Side-chain swaps in a nanobody modelled against the ribonuclease P protein component

The starting design was a nanobody (VHH) that lay against the protein component of ribonuclease P, using both its CDR loops and its framework. Residues are numbered sequentially along each chain, without an antibody numbering scheme. All structures and effects were computed, by comparing predicted interfaces, and none was measured.

Target sequence: MNTFKKEERLCSRKSLDLLFKNGSSFLLYPYRISYLFVSEAQRFPVQVVINVAKKRYKRAVDRNLIKRRIREAYRLQKEQELYTLLPGNNPLLLLSVQFVGKKIYDFSFLEKKLSAAFKRLTADLEVKKPNTGKSDEGN

Starting nanobody: QVQLVETGGGLVQPGGSLRLSCTASGFTLSDYIVTWYRQAPGKQRELVAVIGRSGSFTNYTDSVRGRFTISRDNTKNMVYLQMNSLKPEDTAVYYCNVPRNDSWGQGTQVTVSS

CDR2 supplied much of the interface. Its R53, S54 and S56 hydrogen-bonded to target D124, F57 rested on target Y35, F37, D124 and L125, and N59 bonded to the backbone of target F37, which lies in a strand. Binder I33 in CDR1 and P99 in CDR3 met a target loop at P87. From the framework, L47 covered target F37 to S39, while D62 and R65 reached target N22. Each step was made on the template, the best design up to that point, and compared with it.

The first step, Y32E with T58I, was a large predicted loss for binding. Binder Y32 had no steady contact and T58 only grazed target S24, yet the variant could not be placed on the target with confidence. The old contacts did not explain this, and the starting design remained the template.

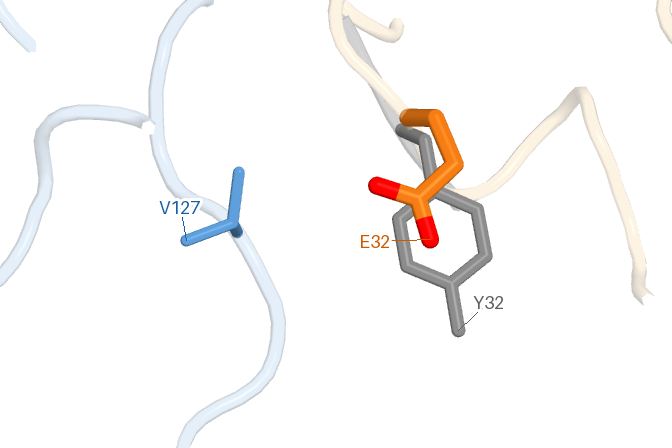
Y32E near target V127, with the old side chain in gray, the new one in orange and the target's residues in blue. The close-ups each come from a single predicted structure, whose polar contacts are dashed; only those that persist from model to model count as bonds in the text.

The computed change in binding for G52K with F57Y was a steep decrease, and no reliable pose emerged. Binder G52 had lain just against target D124, perhaps with no room for a side chain. Tyrosine at 57 also brought a polar hydroxyl toward the largely hydrophobic patch of target Y35, F37 and L125.

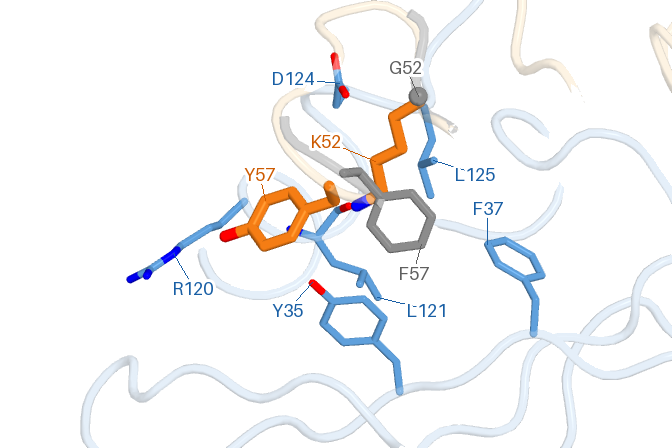
G52K and F57Y with target Y35, F37, D124 and L125.

For the P99D and R100K variant, predicted affinity rose relative to the template. Binder P99 had leaned on target P87 and P91, whereas D99 kept only P87, and K100 gave up the arginine's faint contacts. The pose shifted: binder R53 and G55 gained backbone hydrogen bonds to target E126 and binder Y37 settled against target N90, while the framework's hold on target N22 loosened. The benefit may have come from this repositioning, since neither new side chain added a contact. This variant became the template.

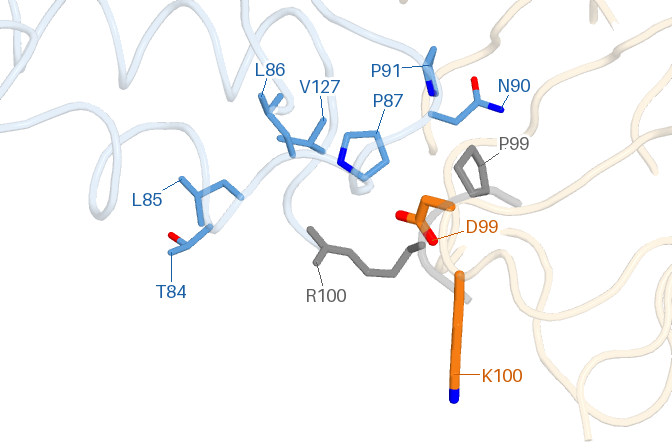
P99D and R100K with target T84, L86, P87, P91 and V127.

With D31F and G55L applied, binding was presumably much reduced. Binder D31 had only brushed target K129, but the backbone of G55 had bonded to target E126. Glycine allows backbone angles that other residues resist, so leucine may have distorted this turn. The model found no dependable placement, and the template stood.

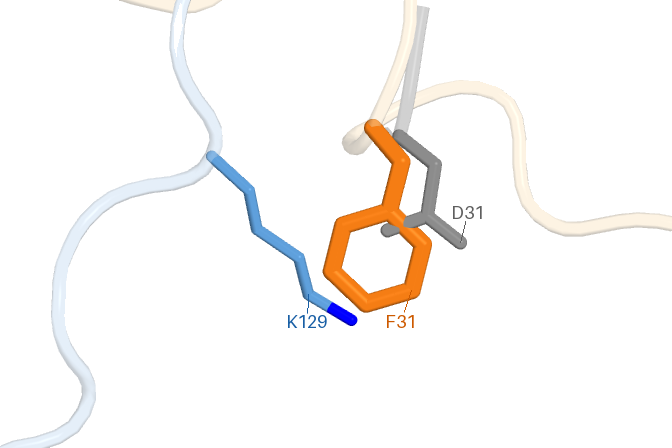
D31F beside target K129.

After R53Q and N59I, the nanobody likely bound far more loosely, with no trustworthy pose. Binder R53 had stretched along target E126, K128 and K129, which the shorter glutamine might cover less well. Isoleucine at 59 could not reproduce the asparagine side chain's hydrogen bond to the backbone of target F37.

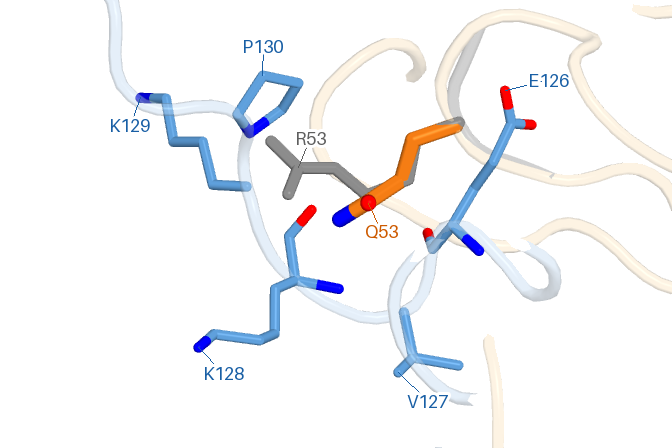
R53Q with target E126 to P130.

Pairing R53Q with G55A was a heavy loss for modelled binding. Both original residues had bonded through their backbones to target E126, and the variant had no well-defined position. Even a methyl group at 55 may have been too much, although the recurring glutamine could equally have been responsible.

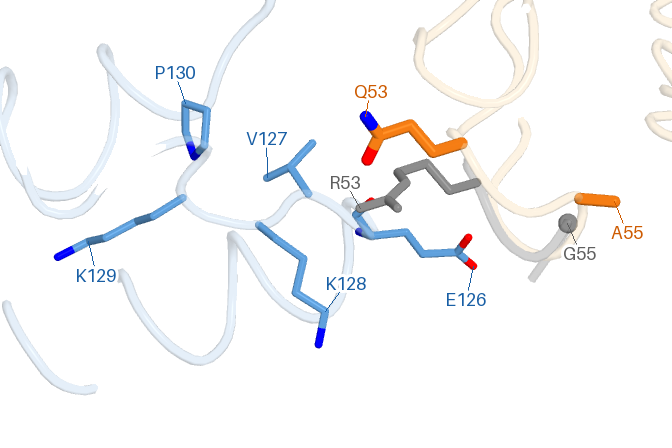
R53Q and G55A with target E126 to P130.

The predicted change for D31L with F57Q was a large decrease in binding. Leucine removed the charge lying near target K129, while glutamine replaced the ring that had rested on target Y35, F37 and L125. A flexible amide would be a poor substitute on such a surface, which may be why the pose became uncertain.

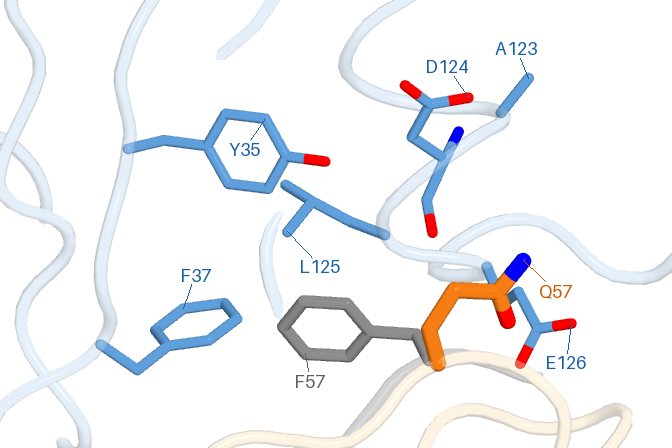
F57Q with target Y35, F37 and D124 to E126.

For the G52S and F57Y variant, computed affinity fell far below the template's. Binder G52 had lightly touched target L125 and E126, and serine was a much smaller addition there than lysine, yet again no convincing pose appeared. Because both variants carried tyrosine at 57, the two positions could not be judged separately.

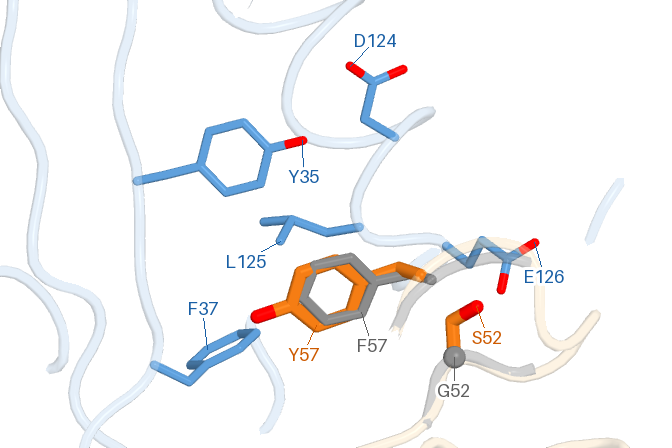
G52S and F57Y with target Y35, F37 and D124 to E126.

With F57S and D99P applied, binding was expected to be greatly reduced, and the placement was unreliable. Proline at 99, next to target P87, had been compatible with a pose in the starting design. Suspicion therefore fell more on serine, which was too small to cover target Y35 and F37.

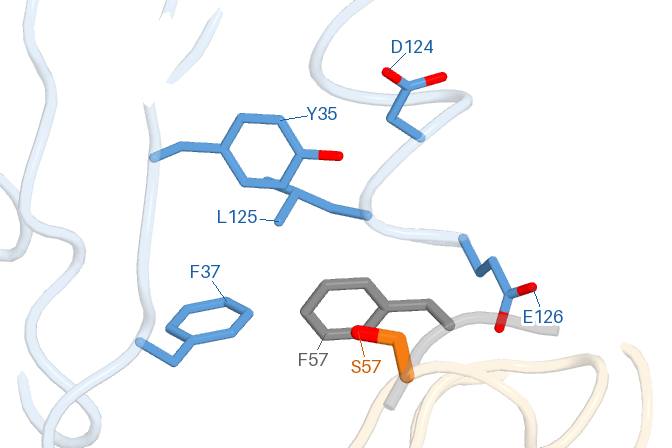
F57S with target Y35, F37 and D124 to E126.

After I33V and N59L, the nanobody likely bound much more weakly. Valine shortened a side chain that had reached target P87 and V127, and leucine, like isoleucine before it, lacked the amide that bonded to the backbone of target F37. Either might have accounted for the absence of a settled pose.

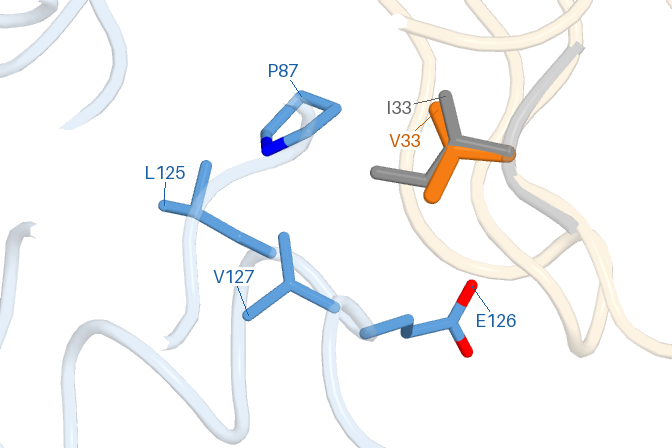
I33V with target P87 and L125 to V127.

I33P with D99Y was a severe predicted loss for binding. Both binder positions had touched target P87. Proline constrains the backbone and removes its amide hydrogen, and tyrosine is far bulkier than aspartate, so either could have upset the fit. No credible pose remained to distinguish these explanations.

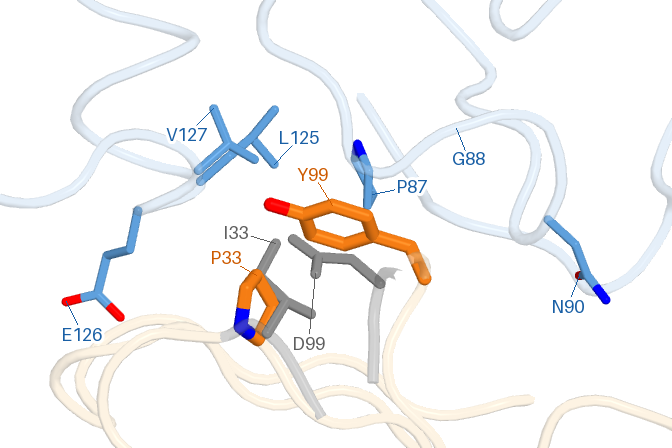
I33P and D99Y with target P87, G88, N90 and V127.

The modelled change in binding for R53L with G55D was a sharp decrease, with the nanobody's position left in doubt. Leucine offered less reach than arginine along target E126 to K129. Aspartate at 55 both removed the glycine and put a negative charge near target E126, where repulsion was plausible.

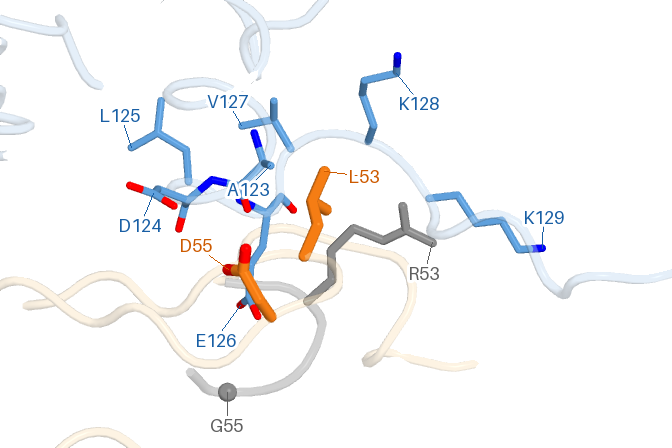
R53L and G55D with target D124 to K129.

For the I33L and R53Y variant, predicted affinity rose over the template's. Binder L33 left target P87 but kept V127, now with a hydrogen bond between their backbones. Y53 paired its backbone with that of target E126 and extended the arginine's coverage to P130, while binder D31 gained a backbone pairing with target K129. The target's E126 to P130 loop was thus held along its main chain, much as neighbouring strands hold each other. A broad ring may have suited the aliphatic parts of these side chains better than glutamine or leucine, though neither swap was tested alone. Both were carried into the new template.

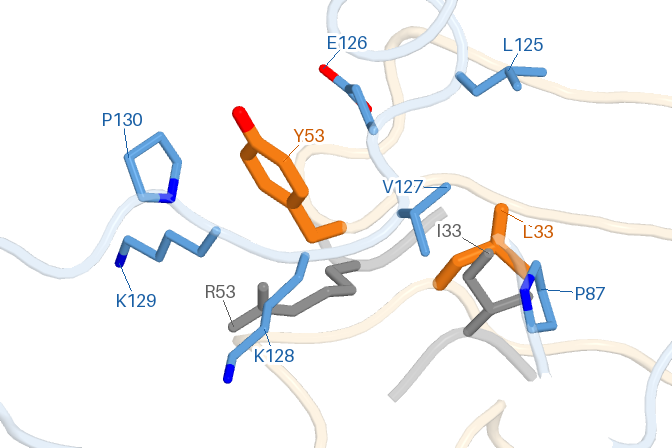
I33L and R53Y with target P87 and L125 to P130.

With F57V and D99A applied, binding was presumably far weaker, and no secure pose was found. Binder D99 had by then only skimmed target P87 to N89 and V127, whereas F57 still lay on target Y35, F37 and L125. Losing the ring seemed the likelier cause, suggesting that a small hydrophobic side chain was not enough.

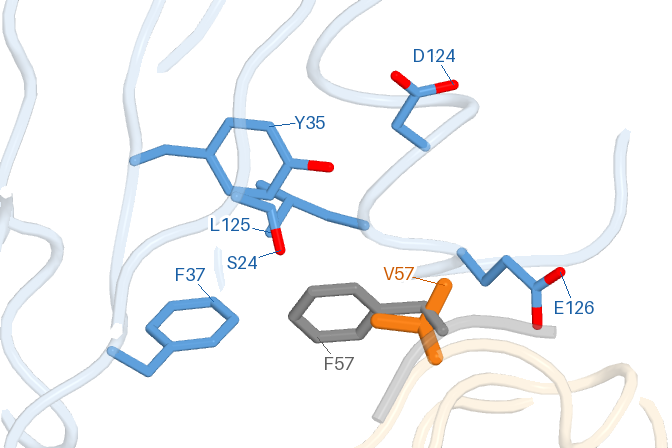
F57V with target Y35, F37 and L125.

After G52P and S56N, the nanobody likely bound far less tightly. Binder G52 had sat just against target L125 and E126, and the backbone of S56 had bonded to E126. A rigid proline could have reshaped this part of CDR2, but the variant's placement was too uncertain to show it.

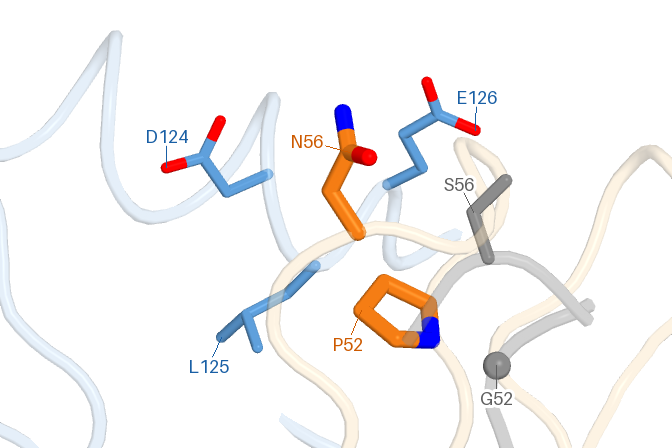
G52P and S56N with target D124 to E126.

G55I with S56Y was a major loss for computed binding and gave no reliable pose. Both original residues had offered backbone hydrogen bonds to target E126. Larger side chains would keep those backbone atoms but might have crowded the turn or bent it away from the glutamate.

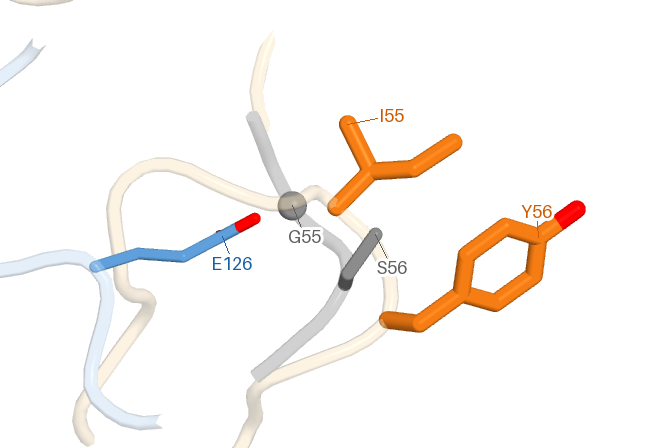
G55I and S56Y beside target E126.

The predicted change in binding for D31N with T35L was an increase. Binder N31 kept the backbone pairing with target K129 while shedding a negative charge that had lain close to target D136. Binder L35 rested on target P91, which threonine had scarcely reached. Elsewhere, binder D99 gained contact with target V127 and K100 bonded to the backbone of target T84, although V50 lost target F37 and S56 lost its bond to target E126. Reduced repulsion and better hydrophobic packing could each have contributed, and the pair entered the template.

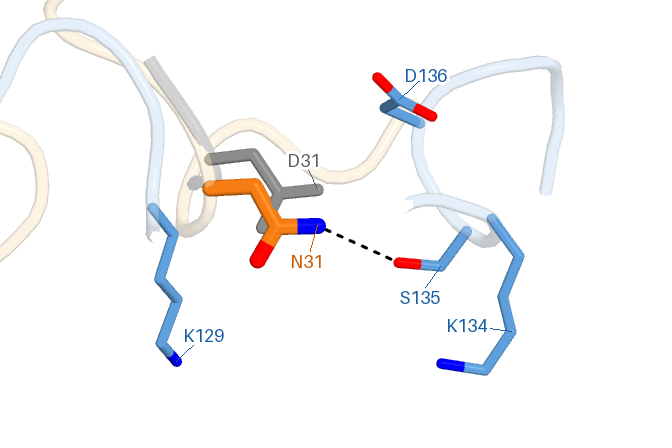
D31N with target K129, K134, S135 and D136.

For the L35T and S54T variant, predicted affinity fell relative to the template. Binder T54 kept the serine's hydrogen bonds to target E126 and added some packing, and nearby backbone bonds to E126 returned. Binder T35, however, no longer touched target P91, D99 slipped from target P87 and V127, and F57 from target Y35. This was consistent with a useful role for leucine at 35, although a cost from S54T could not be excluded. The template was retained.

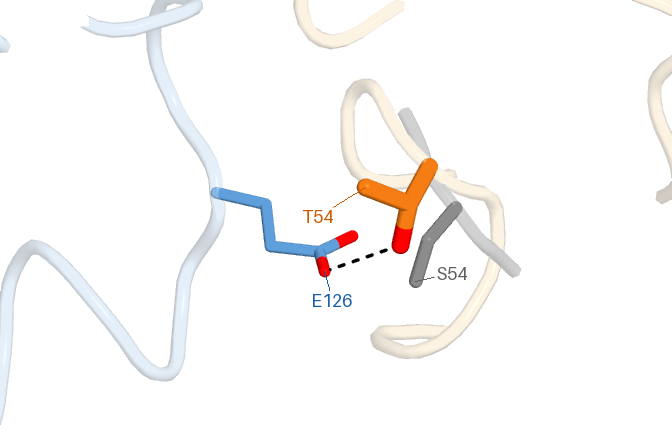
S54T beside target E126.

The best design overall carried D31N, I33L, T35L, R53Y, P99D and R100K. It had a confidently modelled interface and was predicted to bind far better than the start.

Final nanobody: QVQLVETGGGLVQPGGSLRLSCTASGFTLSNYLVLWYRQAPGKQRELVAVIGYSGSFTNYTDSVRGRFTISRDNTKNMVYLQMNSLKPEDTAVYYCNVDKNDSWGQGTQVTVSS

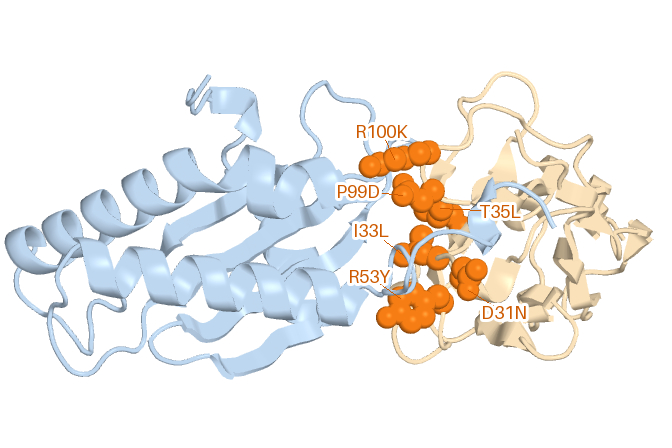
The whole final complex, with the target in pale blue, the binder in pale orange and the side chains that differ from the start as orange spheres.

Taken together, the predictions favored a binder that paired its backbone with the target's E126 to P130 loop through positions 31, 33 and 53. The preferred side chains were a neutral amide at 31, near target D136, leucine at 33 against target V127, and tyrosine at 53 along the loop, with serine at 54 bonding to target E126. On the target's strand, they favored phenylalanine at binder 57 over Y35 and F37, and asparagine at 59 to bond to the backbone. Leucine at binder 35 suited target P91, and D99 and K100 lay along the target's T84 to G88 stretch. Binder Y32, which ended against target K128 and D136, and the untested framework contacts of Y37, L47, D62 and R65 completed the interface.

The predictions argued against replacing the binder's glycines at 52 and 55, enlarging S56, exchanging F57 even for tyrosine, or putting hydrophobic residues at 31 or 59. Since every step combined two swaps, these preferences remained inferences about the individual positions.